A nanobody against the ATPase inhibitor subunit zeta of Rhizobium

An aspartate projects from a helix of the target, the ATPase inhibitor subunit zeta of an unclassified Rhizobium, and meets the backbone of the starting nanobody's CDR2 loop. All structures and binding outcomes described here come from computational prediction, and none has been tested by experiment.

The target sequence, possibly a single domain of the protein, is: MKNIKKIETTLENKFAHDEDVRFHAIMRRTRRLADWTAEQIGVDSAAYASQLADLYLGTPDDDVMAAKVRLDLNRAGIPCAHFEVRVKMVELLFAEQQAIAA

The starting nanobody is: QVQLVESGGGLVRTGGSLRLSCAASGSISGDRAMKWYRQAPGLQREWIATIGSLGGVGYASSVEGRFTGSRENEETVYLYLNNLEPEDTAVYYCEVVDYRTDEDYWGQGTQVTVSS

This is the structural model for those sequences.
Amino acid sequence: MKNIKKIETTLENKFAHDEDVRFHAIMRRTRRLADWTAEQIGVDSAAYASQLADLYLGTPDDDVMAAKVRLDLNRAGIPCAHFEVRVKMVELLFAEQQAIAA
Amino acid sequence: QVQLVESGGGLVRTGGSLRLSCAASGSISGDRAMKWYRQAPGLQREWIATIGSLGGVGYASSVEGRFTGSRENEETVYLYLNNLEPEDTAVYYCEVVDYRTDEDYWGQGTQVTVSS
């Protein structure tokens, strides 16, 4: 059964690589979202990026992230609906996935 | 420039546990995520976990539930390896990545060997 185990290991390695690529794109998207938000509200971009990254790592839910970003924008006097943040997040993720694929 | 040193590897029996450490020094701009990878002979490097600067941890599905990452401080993260199997035998690497710039740094790795 050595051939079956080698085949299983190869499939596991490919799956792990695809996870890494997708997770990398999401983390880069998250950094871009943080830069976009921090510039508008006037806070330190790196510190804000740390907050968004850790939120996603602990709770990998784009609606949770969008809710935080929307709240922070609104509290700074910048009108923004939840769906507008989600559209921005989709746009940024697509851009990062295209950059990686190229 | 960031320097990374992994430690804590060794020989352990199936079902055993180990704690790996990665100590980073130096400065980088932007968000500092510390990641764990492993590479077994003849295989591509495999991502295991990402530990954010505030302590959030994301895991690869292959290790979720068995491995636990944690952050001690700005310089040091751990990876707890539990219920080890021979298939977990690999060199384990630490990486620091800046997701704004894609700048990254790698350690030299620490060997984990799991005997049956």

Residues are numbered sequentially along each chain, without an antibody numbering scheme, making this aspartate Asp54. Every mutation is in the nanobody. Each design is made from and compared with the reference, the best design so far, which stays in place unless a replacement is stated.

The first design changes glycine 56 to lysine in CDR2, where the glycine backbone hydrogen-bonds to the target's Asp54. It comes out behind in the prediction. No reliable binding arrangement emerges, so the contacts offer no explanation.

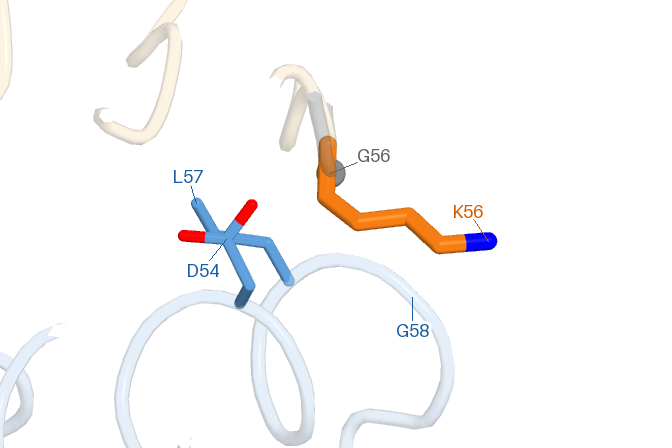
Glycine 56 to lysine beside target Asp54, Leu57 and Gly58, with the old residue in gray, the new in orange and the target in blue. In every panel, a dashed line is a polar contact in that particular model; the text goes by what most predictions agree on, which may be fewer bonds.

In the same loop, glycine 52 to serine replaces a residue that only grazes the target's Asp54 and Leu57. The result is a large predicted loss, with the nanobody's placement left uncertain. The loop may lack room for a side chain here, or need a backbone conformation that favors glycine.

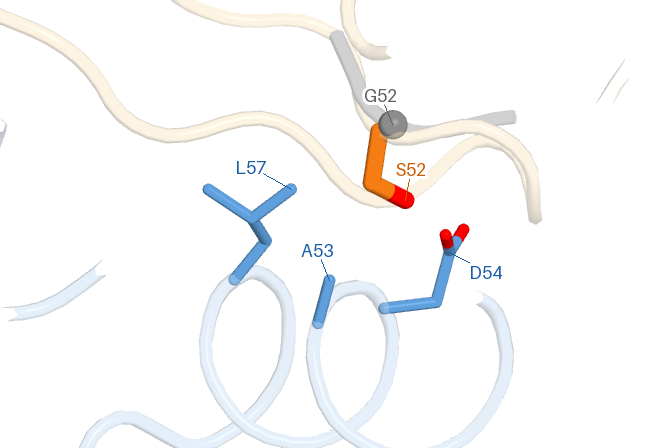
Glycine 52 to serine, overlaid on the reference complex near target Ala53, Asp54 and Leu57.

The next design pairs aspartate 31 to leucine in CDR1 with valine 57 to arginine in CDR2. The aspartate lightly touches the target's Arg31, Ala49 and Ser50, and the valine brushes its Leu57. The predicted effect is strongly negative. The modelled complex is unreliable, and the two mutations cannot be judged separately.

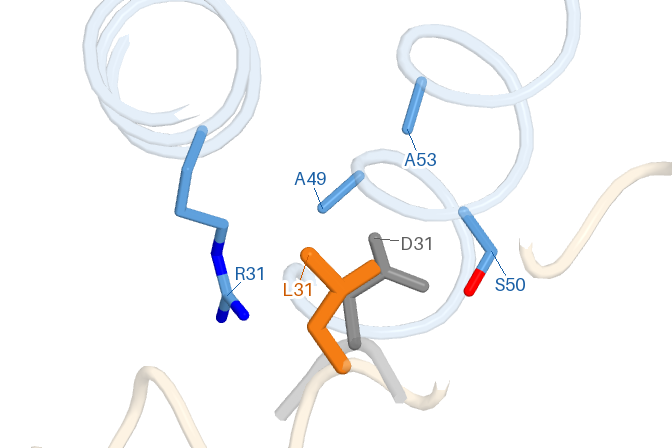
Aspartate 31 to leucine, overlaid on the reference complex near target Arg31, Ala49, Ser50 and Ala53.

Aspartate 31 to asparagine is then combined with arginine 32 to asparagine, the arginine having no consistent contact with the target. This design comes out ahead in the prediction and becomes the reference. Asn31 lies against the target's Ala46, Ala47 and Ser50 and hydrogen-bonds to the serine, which Asn32 just reaches. The nanobody's Tyr99 gains contacts with target Arg31 and Ala46, while its Lys35 and Tyr37 release target Asp20. Neutral amides may suit this patch of small residues better than charges do, though neither mutation can be credited alone.

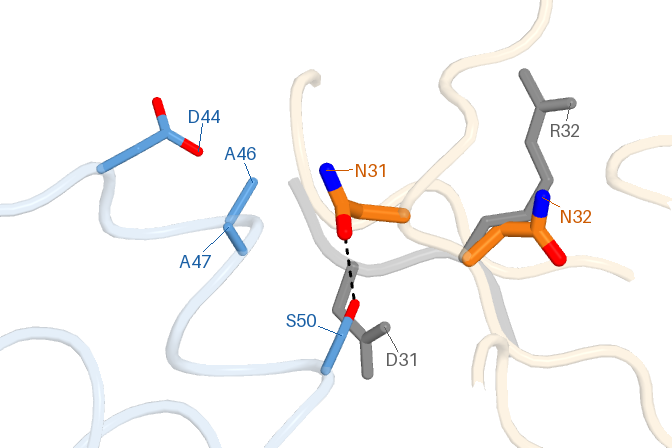
Aspartate 31 and arginine 32 to asparagine near target Asp44, Ala46, Ala47 and Ser50, with the earlier nanobody overlaid on the new complex.

Glycine 56 to lysine is applied to this reference, in which the glycine backbone still bonds to the target's Asp54. A predicted gain follows, and the design becomes the reference. Lys56 keeps that bond and lays its side chain along target Asp54, Leu57 and Gly58, so added packing is the likely benefit. Since the same mutation is unfavorable in the starting design, its value appears to depend on how the altered CDR1 seats the nanobody.

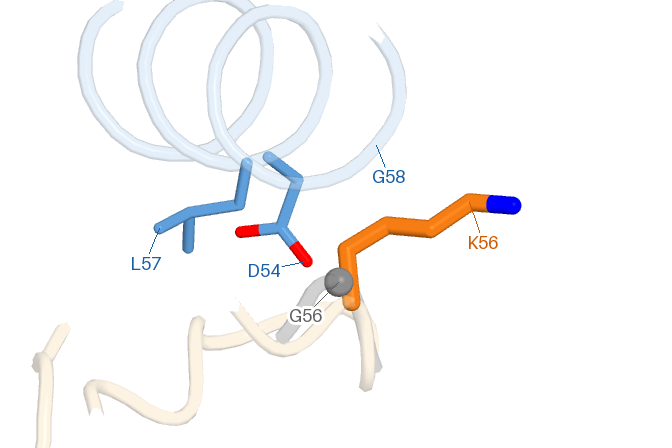
Glycine 56 to lysine beside target Asp54, Leu57 and Gly58.

Threonine 50 to glutamate and aspartate 102 to glycine come together. The CDR2 threonine rests on the target's Phe23 and Leu57, and the CDR3 aspartate now forms a salt bridge with its Arg31. The pair is expected to hurt binding greatly. Neither new residue keeps a stable contact, the nanobody shifts, and its Tyr99 loses a backbone hydrogen bond to target Arg31. Lost packing and lost charge pairing may both contribute.

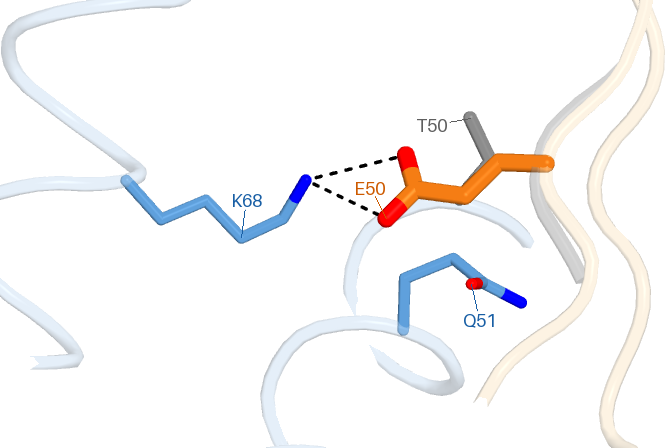
Threonine 50 to glutamate near target Gln51 and Lys68, with the earlier nanobody overlaid on the new complex.

Another design joins glycine 52 to threonine with tyrosine 99 to phenylalanine. The glycine skims the target's Asp54 and Leu57, whereas the CDR3 tyrosine contacts its Arg31, Ala46, Ala49, Ser50 and Ala53. The design comes out far behind in the prediction. The nanobody docks differently, with Thr52 on target Ile41 and Gly42 and Phe99 on Ile41, Val43 and Asp72. Given the serine result, position 52 could account for this, leaving the role of the tyrosine hydroxyl unresolved.

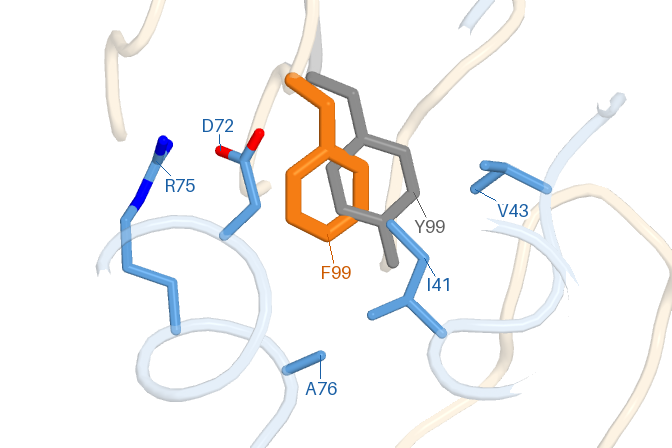
Tyrosine 99 to phenylalanine near target Ile41, Val43 and Asp72, with the earlier nanobody overlaid on the new complex.

Alanine 33 to leucine alters a CDR1 residue with no lasting target contact. The predicted effect is positive, and this design becomes the reference. Leu33 reaches the target's Met27, probably filling a hydrophobic space that alanine is too short to occupy. In the framework, Ser61 gains a hydrogen bond to target Glu19, while Leu43 leaves target Asn13.

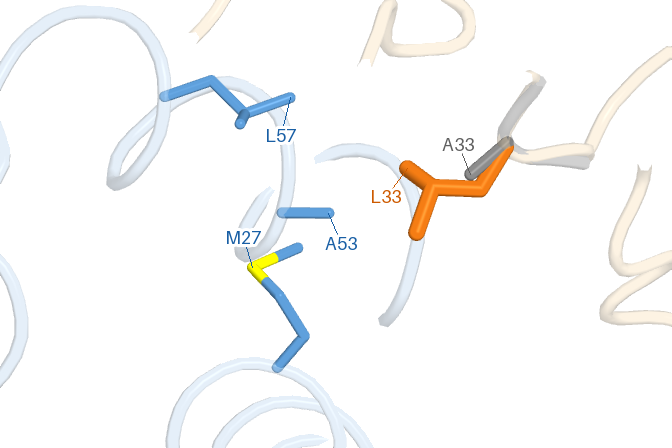
Alanine 33 to leucine beside target Met27, Ala53 and Leu57.

Glycine 52 to alanine is paired with glycine 55 to serine. The former glycine lies at the edge of the target's Asp54 and Leu57, and the latter bonds to Asp54 through its backbone. The predicted loss is large, and no dependable complex forms. Either side chain might distort the loop around the aspartate.

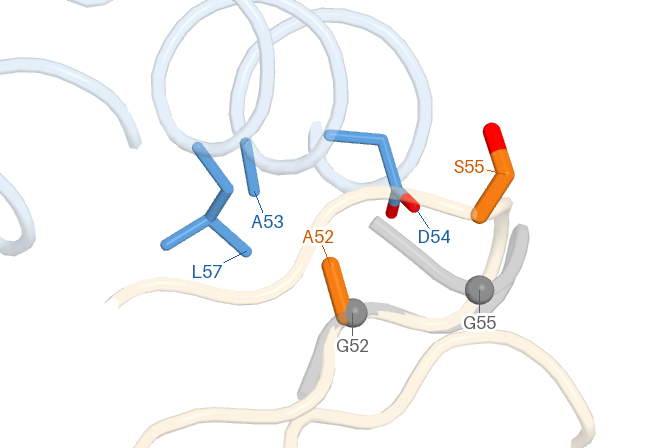
Glycine 52 to alanine and glycine 55 to serine, overlaid on the reference complex near target Ala53, Asp54 and Leu57.

Glycine 52 to valine, on its own, puts a branched hydrophobic group at that light contact with target Asp54 and Leu57. It is expected to hurt severely, and the docking is again uncertain. Because polar serine fares similarly, the difficulty seems to be the presence of a side chain, whatever its polarity.

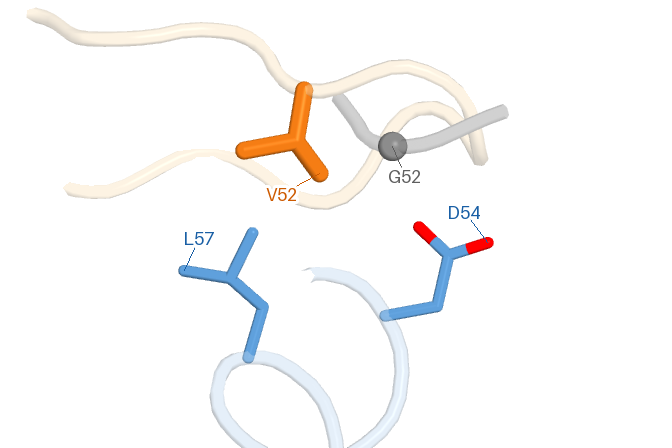
Glycine 52 to valine beside target Asp54 and Leu57.

Leucine 33 to lysine places a charge where the leucine meets the target's Met27. The prediction puts this design far behind. The nanobody adopts another orientation, in which Lys33 bonds to the backbone of target Pro60 and forms a salt bridge with Asp61. The nonpolar surface at Met27 probably accommodates a charge poorly, and the new salt bridge does not compensate.

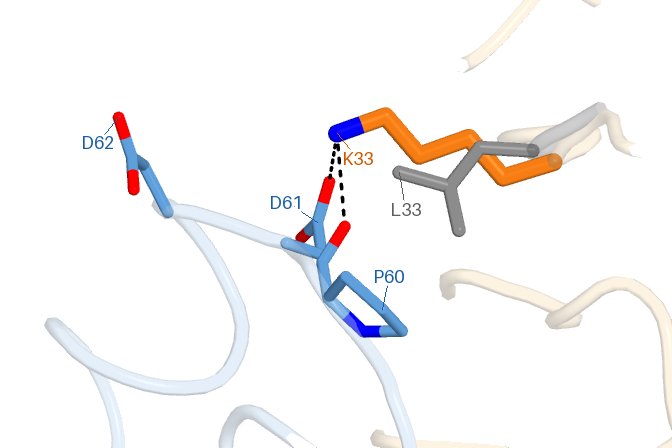
Leucine 33 to lysine near target Pro60, Asp61 and Asp62, with the earlier nanobody overlaid on the new complex.

Asparagine 31 to glutamine lengthens the amide that contacts the target's Ala46 and Ala47 and hydrogen-bonds to its Ser50. The predicted effect is about neutral. Gln31 covers the same residues without the hydrogen bond, suggesting that this bond is dispensable.

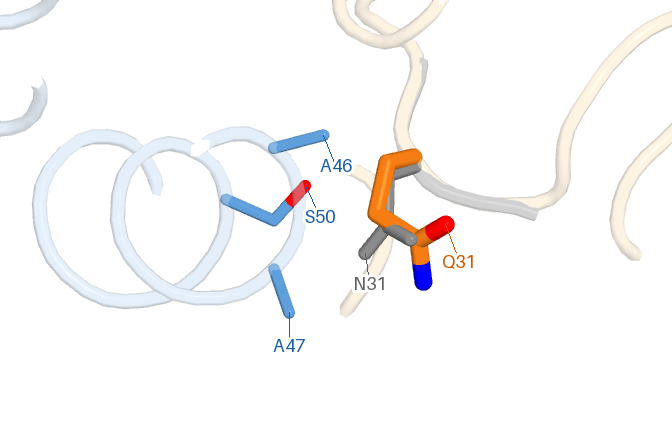
Asparagine 31 to glutamine beside target Ala46, Ala47 and Ser50.

Threonine 50 to glutamate is next made alone, at the contact with target Phe23 and Leu57. This brings a predicted loss. Glu50 retains Phe23 but gives up Leu57, and the nanobody's Trp47 parts from target Glu19. A carboxylate is probably ill suited to this hydrophobic patch. The earlier pair's larger loss hints that the nanobody's Asp102 matters too, although the references differ.

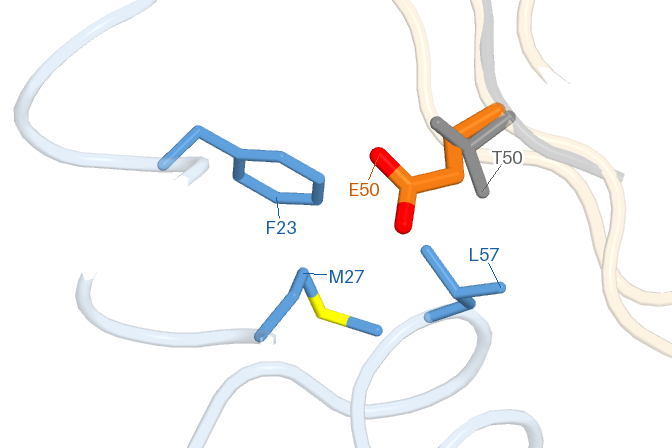
Threonine 50 to glutamate beside target Phe23, Met27 and Leu57.

Tyrosine 99 to isoleucine removes the ring that spans the target's Arg31, Ala46, Ala49, Ser50 and Ala53. The mutation is expected to hurt. Ile99 preserves the backbone hydrogen bond to Arg31 but misses Ala49 and Ala53, and the nanobody's Asn31 loses packing on target Ala47 and Ser50. Despite some new contacts elsewhere, the smaller side chain apparently covers too little of this helix.

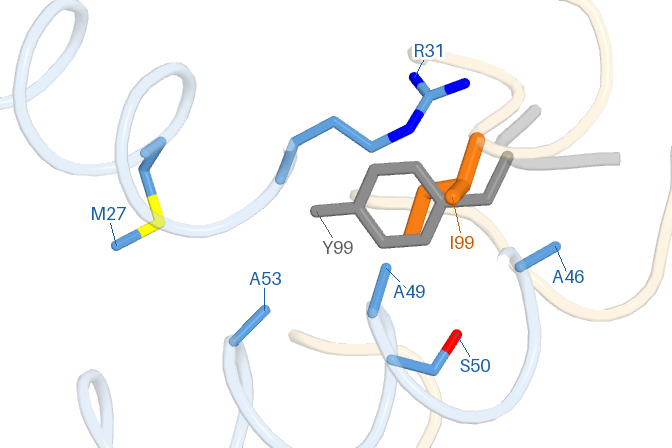
Tyrosine 99 to isoleucine among target Met27, Arg31, Ala46, Ala49, Ser50 and Ala53.

Glycine 58 to tyrosine enlarges a residue in slight contact with the target's Leu57. A large predicted loss results, with no trustworthy placement of the nanobody. The ring may be too bulky to fit against the target helix.

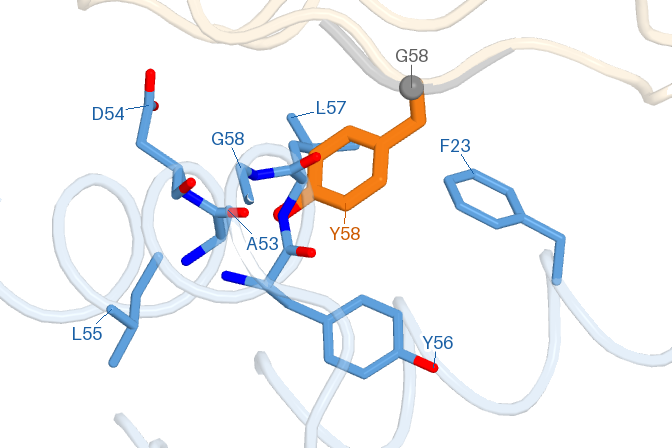
Glycine 58 to tyrosine, overlaid on the reference complex near target Phe23 and Ala53 through Gly58.

Glycine 52 to phenylalanine offers an aromatic ring where the glycine brushes target Asp54 and Leu57. The predicted effect is strongly negative, and the complex is poorly defined. This agrees with the inference that the loop needs glycine here.

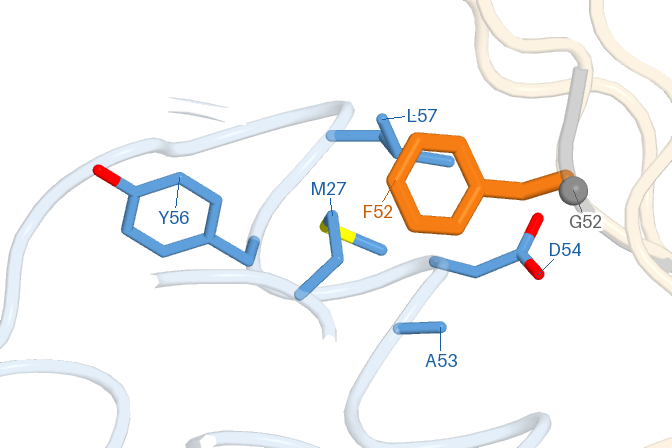
Glycine 52 to phenylalanine, overlaid on the reference complex near target Met27, Ala53, Asp54, Tyr56 and Leu57.

Asparagine 31 to leucine exchanges the amide on target Ala46, Ala47 and Ser50 for a hydrocarbon of similar size. It comes out far behind in the prediction. Leu31 moves to the target's Met27, Ala49 and Ala53, and the nanobody shifts, its Glu46 and Trp47 losing contacts with target Ala16, Glu19 and Asp20. As glutamine is tolerated without the hydrogen bond, the likelier cause is that leucine seeks a more hydrophobic patch and pulls the interface out of register.

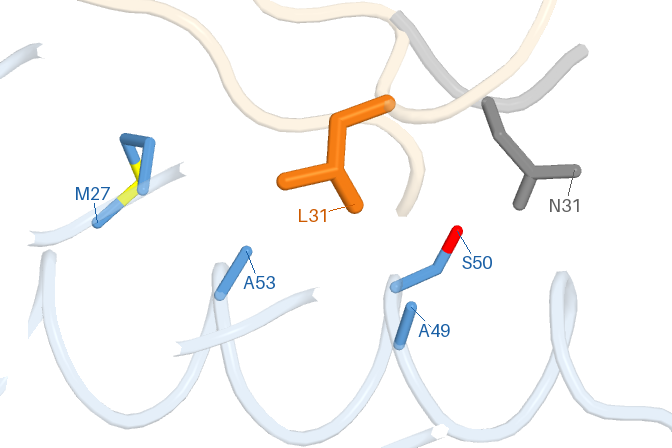
Asparagine 31 to leucine near target Met27, Ala49, Ser50 and Ala53, with the earlier nanobody overlaid on the new complex.

The best design overall carries aspartate 31 to asparagine, arginine 32 to asparagine, alanine 33 to leucine and glycine 56 to lysine. It comes out far ahead of the start in the prediction, with a confidently modelled interface.

Its sequence is: QVQLVESGGGLVRTGGSLRLSCAASGSISGNNLMKWYRQAPGLQREWIATIGSLGKVGYASSVEGRFTGSRENEETVYLYLNNLEPEDTAVYYCEVVDYRTDEDYWGQGTQVTVSS

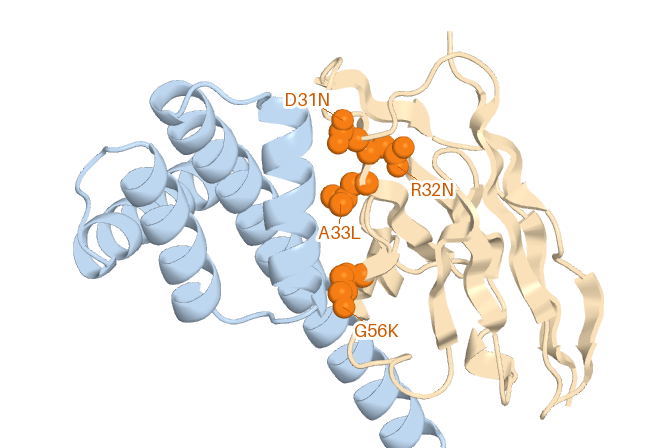
The final complex, with the target in pale blue, the nanobody in pale orange and the mutated side chains as orange spheres.

Against this target, the predictions favor a CDR2 whose backbone at positions 53 to 56 bonds to the target's Asp54, with glycine kept at 52 and 58 and, once CDR1 is altered, lysine at 56. They favor leucine at 33 against the target's Met27, an uncharged threonine at 50 against its Phe23 and Leu57, and a neutral amide at 31 against its Ala46, Ala47 and Ser50. In CDR3, the broad ring of Tyr99 is preferred to isoleucine, while Arg100 and Asp102 pair with target Asp44 and Arg31, respectively. Framework Glu46, Trp47 and Ser61 complete the modelled interface along the target's Ala16 to Phe23, although their individual importance is untested. The predictions disfavor any side chain tried at 52, bulk at 58, lysine at 33, glutamate at 50 and leucine at 31.